# Designing a minibinder against a DUF503 domain-containing protein

How can a small helical protein hold on to a surface that mixes charge, hydrocarbon and polar backbone? That is the problem posed by this site on a DUF503 domain-containing protein from Bacillota, where an acidic helix lies beside a strand carrying aromatic side chains. Nothing here comes from binding measurements; every structure and effect is predicted.

Target sequence: MFIYLLEVELLLEDCYSLKDKRRIIRSILDYARNQLKISSCEISNHDTYNLTRLGFVTISNQRNLAKDMLEQWLERIISYYPVQLQHYIIEER

Starting binder, 75 residues: QAAEALASLVDLRPGTRERILKAQTRFLAKGEDREEARRLFDAGDTKGLIALFERLAEENPDQPAFRMFAFVLSQ

In silico complex, binder last:
Amino acid sequence: MFIYLLEVELLLEDCYSLKDKRRIIRSILDYARNQLKISSCEISNHDTYNLTRLGFVTISNQRNLAKDMLEQWLERIISYYPVQLQHYIIEER
Amino acid sequence: QAAEALASLVDLRPGTRERILKAQTRFLAKGEDREEARRLFDAGDTKGLIALFERLAEENPDQPAFRMFAFVLSQ
């Protein structure tokens, strides 16, 4: 059993209110939960309108599948949303 | 900044790293050049992005990030 964590810190482009932030964050988190079936949340920076730290966790009986899923998810977040990658961690737990 | 971004991505598979870097080109320029980069990225026009960042590199020789991203996109 392999458990992988992705933590990602994102700067939100052209985002000037917590309302705009919540819309983007909700879309990212809901996609992870509903389409990828992975656990997700905002970890920190809740009160900062243009910065967020998100966490994602997945489990698999195949190490490479868990890691590759999170790498592909990282790529999709960065490519599909108007966000800049500031920092990330992918770790086995 | 661009060098630090590249260094932070070395543990990712090369295809994934390159696609993340390509997406970051949407935000590297300012003003109308940023809007143009966004349009070119959304259209999948990689050649247009390369040409844009080559021009920006010529216009801004003190900002090596433009040349670096033009090179990365060319791979």

Each trial mutates the running best binder, initially this starting design, and is compared with it.

## Trial 1

What happens when D11E, I20T and F41D are made together?

The combination is predicted to be strongly deleterious, leaving no reliable binding pose. Binder Asp11 only grazes the target, but Ile20 lies against target Leu74 and Glu75, and Phe41 against target Ser79. Making these hydrophobic residues polar probably costs packing, though no single mutation can be blamed.

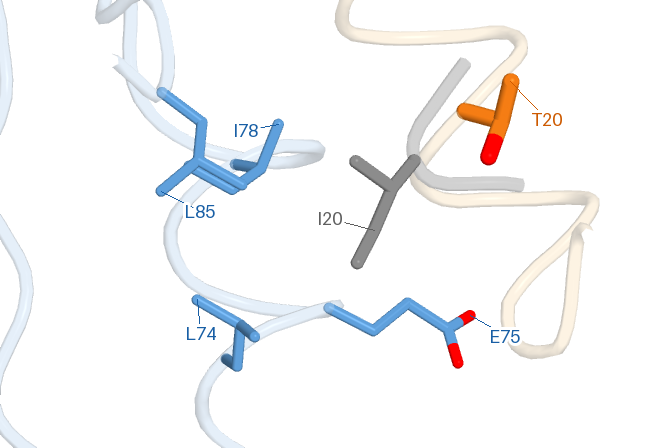
I20T, overlaid on the earlier pose near target Leu74, Glu75, Ile78 and Leu85, with the old side chain gray, the new one orange and target residues blue. Here and below, any dashes link polar atoms that lie close in one sampled model; the description keeps to bonds found in a majority of the models.

## Trial 2

What does E18Y do in the binder's second helix?

It is predicted to be beneficial and joins the running best. Neither side chain keeps steady contact with the target, so the effect is presumably indirect. Binder Ala5 gains contact with target His87, and binder Ser8 and Leu9 gain hydrogen bonds to target Tyr88, while some contacts with target Leu74, Ser79 and Tyr81 fade.

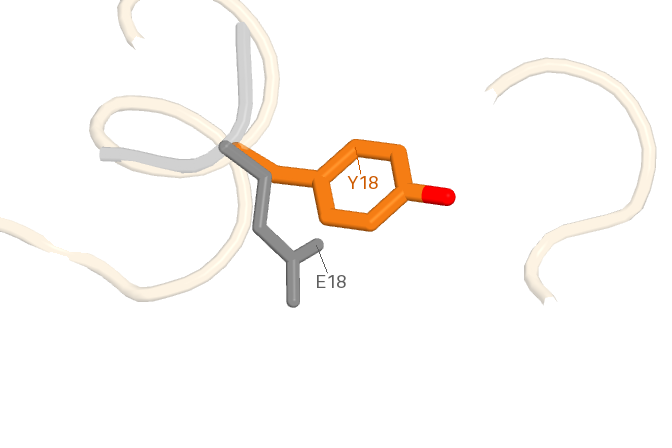
E18Y, with no target residue close enough to draw.

## Trial 3

How does L9F fare in the first helix?

The mutation is predicted to be strongly deleterious. Binder Leu9 rests against target Tyr88 and hydrogen-bonds to it through the backbone. With phenylalanine, the complex can no longer be modelled reliably, perhaps because the rigid ring does not fit.

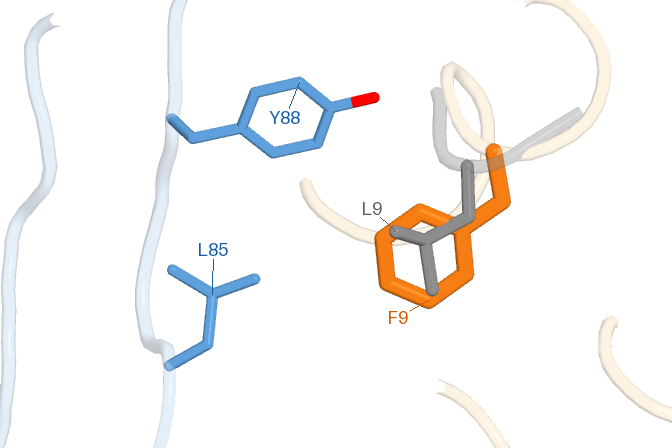
L9F beside target Leu85 and Tyr88.

## Trial 4

What comes of adding a hydroxyl through F27Y?

The effect is predicted to be neutral, and the running best stays. Like Phe27, binder Tyr27 touches target Glu13, Pro82 and Gln84, although contact with Val83 lapses. The shared ring probably does most of the work.

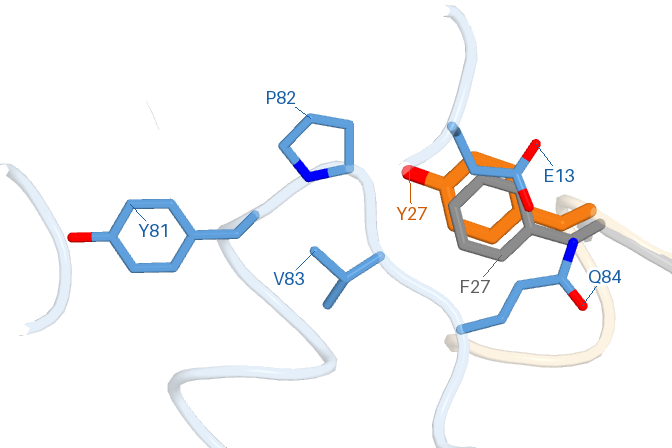
F27Y among target Glu13, Tyr81, Pro82, Val83 and Gln84.

## Trial 5

How does the second helix respond to A23V?

The prediction is strongly deleterious. Valine keeps the alanine's contact with target Ile78, but binder Gln24 loses Ile78 and binder Phe27 loses target Pro82. A branched side chain may hold the helix away from the surface.

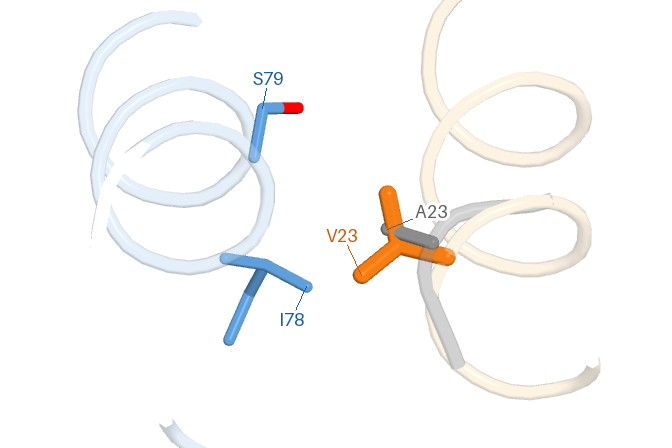
A23V facing target Ile78 and Ser79.

## Trial 6

What follows from L12N and R13H in the binder's first loop?

Together they are predicted to be strongly deleterious. Both new residues hydrogen-bond to target Glu71, but binder Leu12's packing against target Tyr88 and binder Arg13's salt bridge to target Asp68 disappear. Other contacts rearrange too, and the new bonds seem poor compensation.

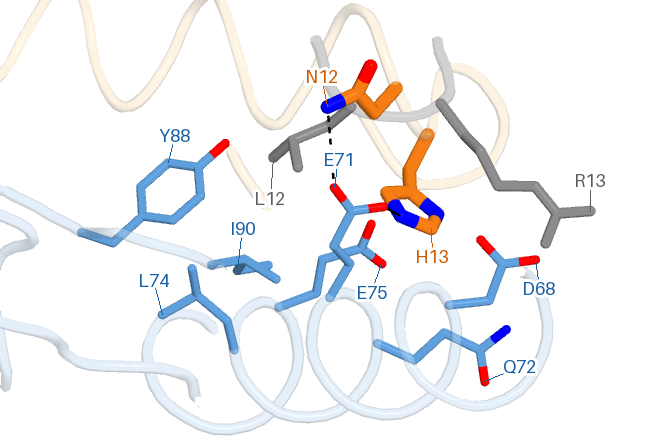
L12N and R13H near target Asp68, Glu71 and Tyr88.

## Trial 7

What is the effect of Q1N with Q24L?

This pair is predicted to be strongly deleterious, with no dependable pose. Binder Gln1 hardly reaches the target, whereas Gln24 touches target Ile78, Gln84 and Leu85 and hydrogen-bonds to the Leu85 backbone. Leucine's side chain cannot make that bond, so Q24L is the likelier cause.

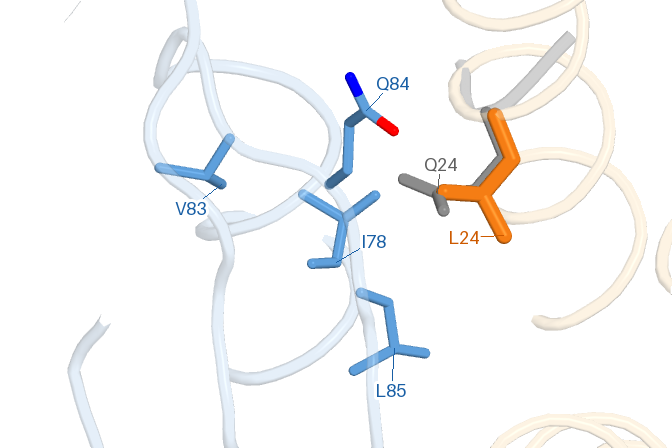
Q24L, overlaid on the earlier pose near target Ile78, Val83, Gln84 and Leu85.

## Trial 8

How do L12M, R19G and A23F perform together?

They are predicted to be strongly deleterious, and the binder's placement becomes uncertain. Glycine removes binder Arg19's salt bridge to target Glu75 and may loosen the helix. Phenylalanine could also crowd target Ile78, and methionine could disturb packing at target Glu71 and Tyr88.

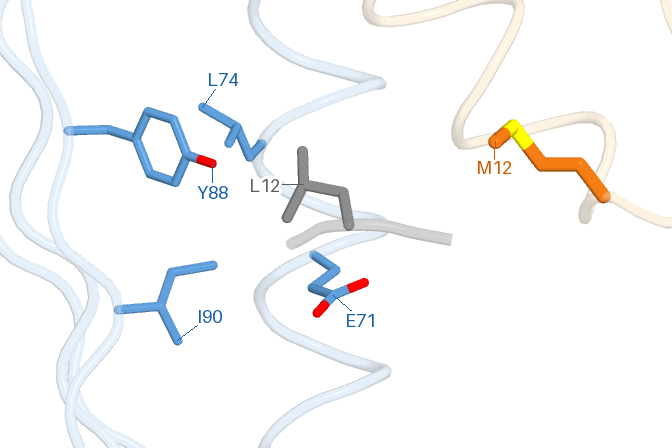
L12M, overlaid on the earlier pose near target Glu71, Leu74, Tyr88 and Ile90.

## Trial 9

What happens with L6F and A23D?

A strongly deleterious effect is predicted, without a trustworthy pose. Binder Leu6 only brushes target Leu85, while Ala23 sits against target Ile78. An aspartate pressed onto that hydrocarbon would probably shed water unfavorably, though L6F may contribute.

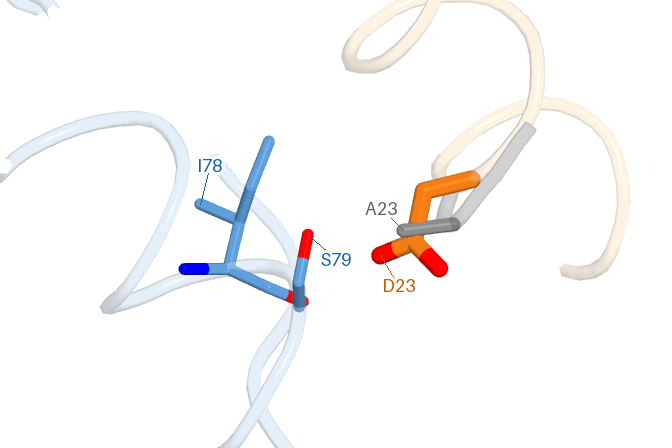
A23D beside target Ile78 and Ser79.

## Trial 10

What does combining L12K and A23L do?

The combination is predicted to be strongly deleterious and gives no convincing complex. Lysine might pair with target Glu71, but it also puts charge where binder Leu12 meets target Tyr88. Leucine at binder position 23 adds bulk against target Ile78, so either mutation could be responsible.

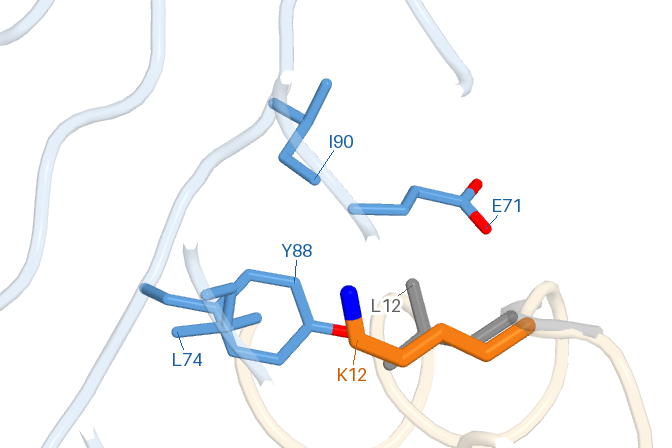
L12K, overlaid on the earlier pose near target Glu71, Leu74, Tyr88 and Ile90.

## Trial 11

How does A23F behave alone?

It is predicted to be strongly deleterious. The ring touches target Ser79 instead of Ile78, and binder Gln24 loses Ile78 too. Along with the valine result, this suggests there is room for little more than a methyl group.

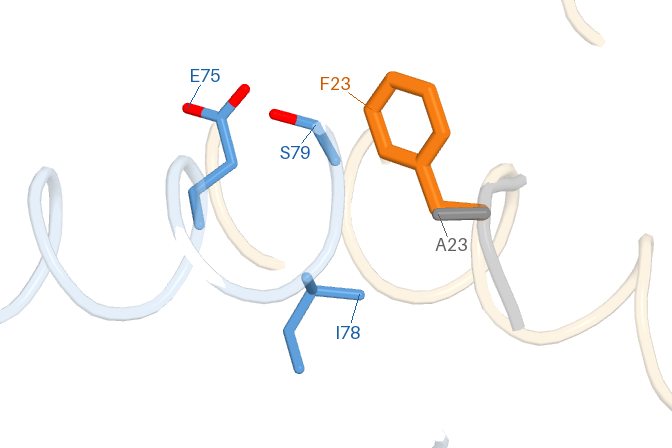
A23F near target Glu75, Ile78 and Ser79.

## Trial 12

What do Q1S and A5I do at the binder's N terminus?

The pair is predicted to be deleterious. Binder Ser1 gives up a faint contact with target Gln86, while Ile5 reaches Gln86 and keeps the alanine's contact with target His87. These contacts do not explain the decline.

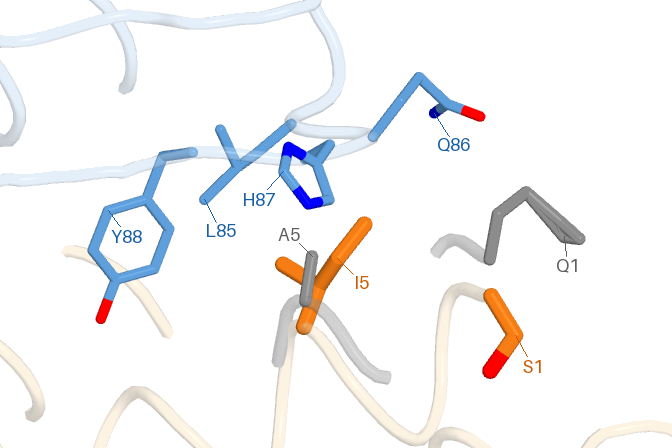
Q1S and A5I along target Leu85, Gln86, His87 and Tyr88.

## Trial 13

What results from T16I, F27Y and T46I together?

The set is predicted to be beneficial, and all three are carried forward. Binder Thr16 touches only target Glu75, whereas Ile16 also reaches Glu71 and Gln72, plausibly covering their hydrocarbon stems. Binder Tyr27 repeats its contacts from trial 4, and position 46 has no steady target contact. Ile16 is thus a plausible source of the gain, but it is not tested alone.

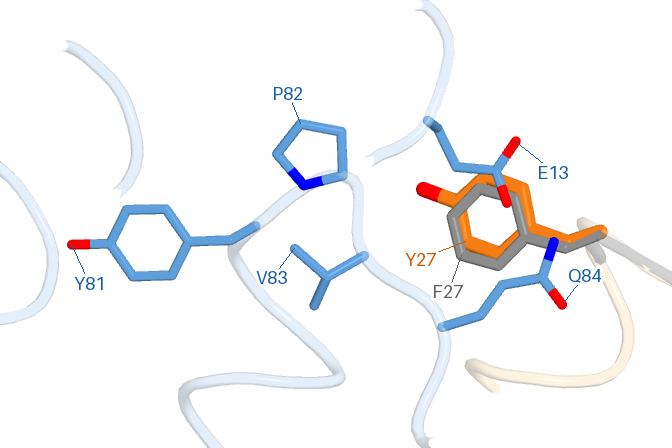
F27Y with target Glu13, Tyr81, Pro82, Val83 and Gln84.

## Trial 14

How does the running best take A2E, P64E and F66L?

These mutations are predicted to be strongly deleterious. Binder position 2 stays marginal, and positions 64 and 66 make no lasting target contact. Even so, binder Ala5 loses target His87, and hydrogen bonds to target Glu71 and Ser79 vanish. Altered binder packing or added negative charge near an acidic site might be responsible.

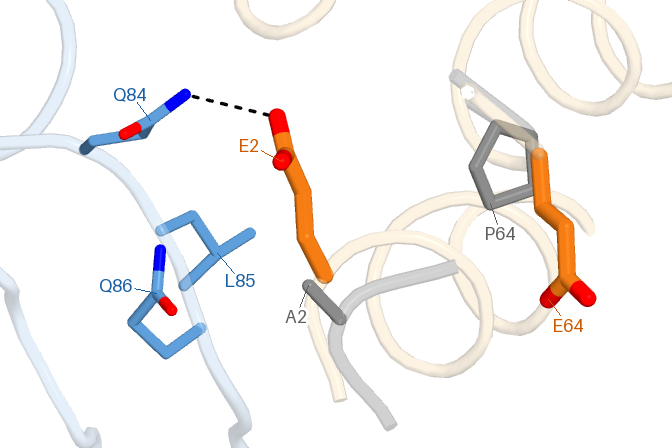
A2E and P64E, with target Gln84, Leu85 and Gln86.

## Trial 15

What happens when L12M accompanies I20L?

Though chemically conservative, the pair is predicted to be strongly deleterious. Binder Met12 retains target Glu71 and Tyr88, and binder Leu20 adds target Leu85 to Leu74 and Glu75. However, binder Arg13 loses packing against target Asp68, and binder Gln24 against target Ile78. Shape seems to matter as well as hydrophobicity.

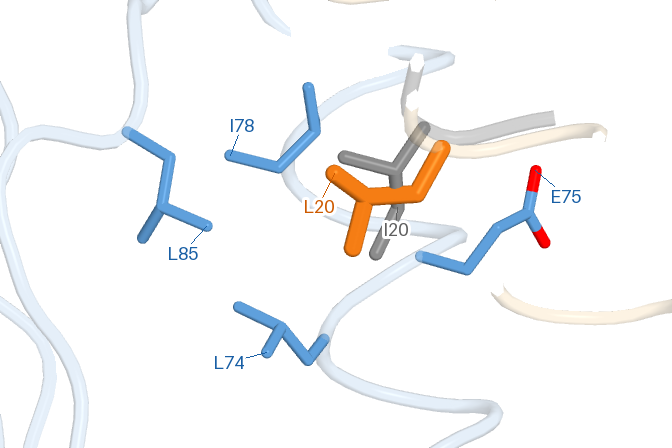
I20L among target Leu74, Glu75, Ile78 and Leu85.

## Trial 16

How do D11W, L12E and R13Y affect the design?

They are predicted to be strongly deleterious, leaving the pose unresolved. Tyrosine cannot replace binder Arg13's salt bridges to target Asp68 and Glu71, and binder Glu12 may repel Glu71. The share due to tryptophan at peripheral binder position 11 is unknown.

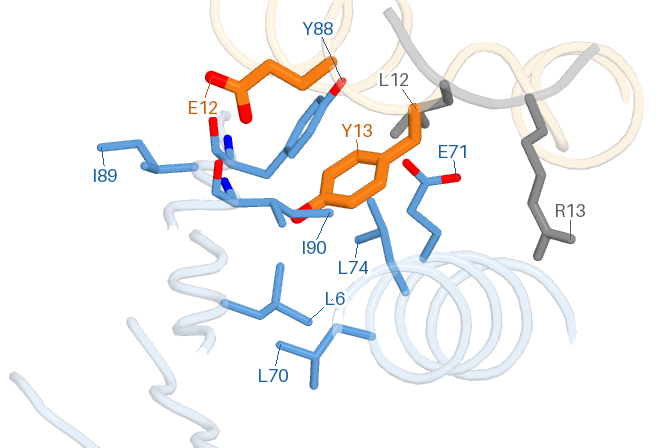
L12E and R13Y, overlaid on the earlier pose near target Glu71, Leu74 and Tyr88.

## Trial 17

What does L12D do by itself?

This single mutation is predicted to be strongly deleterious, and no reliable pose emerges. Aspartate probably both sacrifices binder Leu12's packing against target Tyr88 and repels target Glu71.

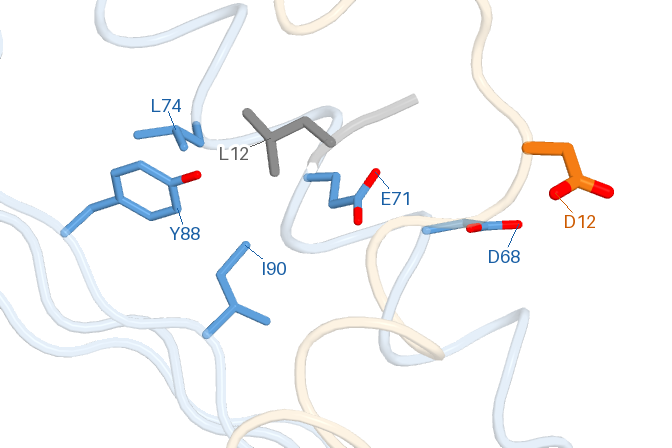
L12D, overlaid on the earlier pose near target Asp68, Glu71, Leu74 and Tyr88.

## Trial 18

What is the outcome of R26K with Q63N?

The pair is predicted to be beneficial and enters the running best. Binder Lys26 gives up the arginine's hydrogen bonds to the backbone of target Ile78 and Ser79, and position 63 has no steady target contact either way. Binder Gln24 gains a hydrogen bond to the target Val83 backbone, and binder Tyr27 trades target Pro82 for Val83. The helix may settle better against the strand, but neither mutation is isolated.

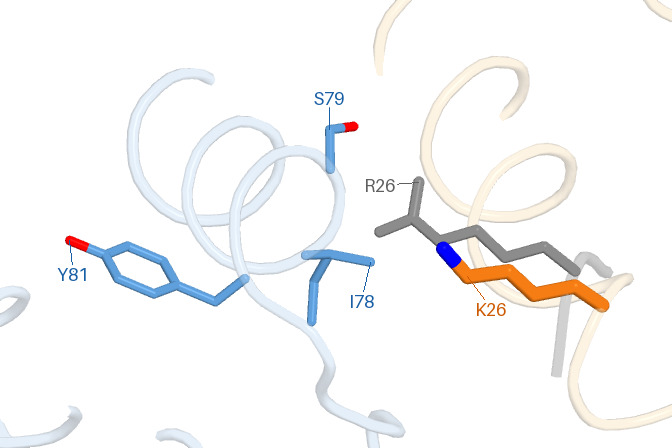
R26K near target Ile78, Ser79 and Tyr81.

## The resulting design

The best design overall comes from trial 18 and carries T16I, E18Y, R26K, F27Y, T46I and Q63N. It is predicted to be far better than the start, with a confidently modelled interface.

Final sequence: QAAEALASLVDLRPGIRYRILKAQTKYLAKGEDREEARRLFDAGDIKGLIALFERLAEENPDNPAFRMFAFVLSQ

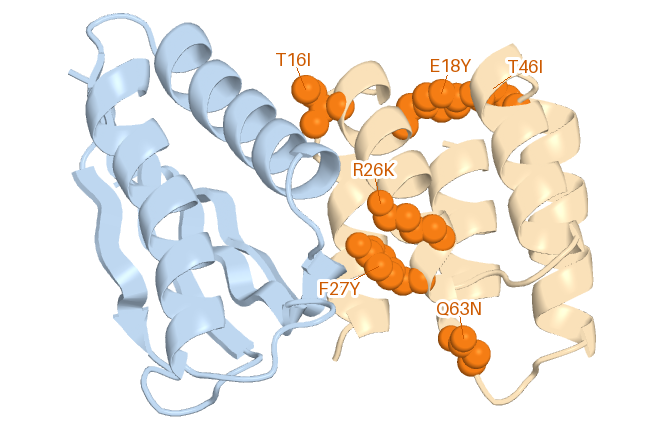
The whole final complex, with the target pale blue, the binder pale orange and side chains that differ from the start as orange spheres.

## What this target wants from a binder

Along the target's helix, the predictions favor positive charge alongside well-fitted hydrocarbon. Binder Arg13 pairs with target Asp68 and Glu71, and binder Arg19 with target Glu75. Isoleucines at binder positions 16 and 20 cover the stretch from target Glu71 to Ile78, while position 23 does best as a small alanine against target Ile78 and Ser79.

Along the strand, they favor binder Leu9 and Leu12 against target Tyr88, with binder Ser8 hydrogen-bonding to it and binder Ala5 beside target His87. Binder Gln24 supplies an amide for the backbone of target Val83 and Leu85, and either phenylalanine or tyrosine serves at binder position 27.

The predictions argue against enlarging binder position 23, putting phenylalanine at 9 or placing an acid at 12. Replacing Arg13, Arg19, Ile20 or Gln24 also looks unfavorable, though that evidence comes only from combined mutations.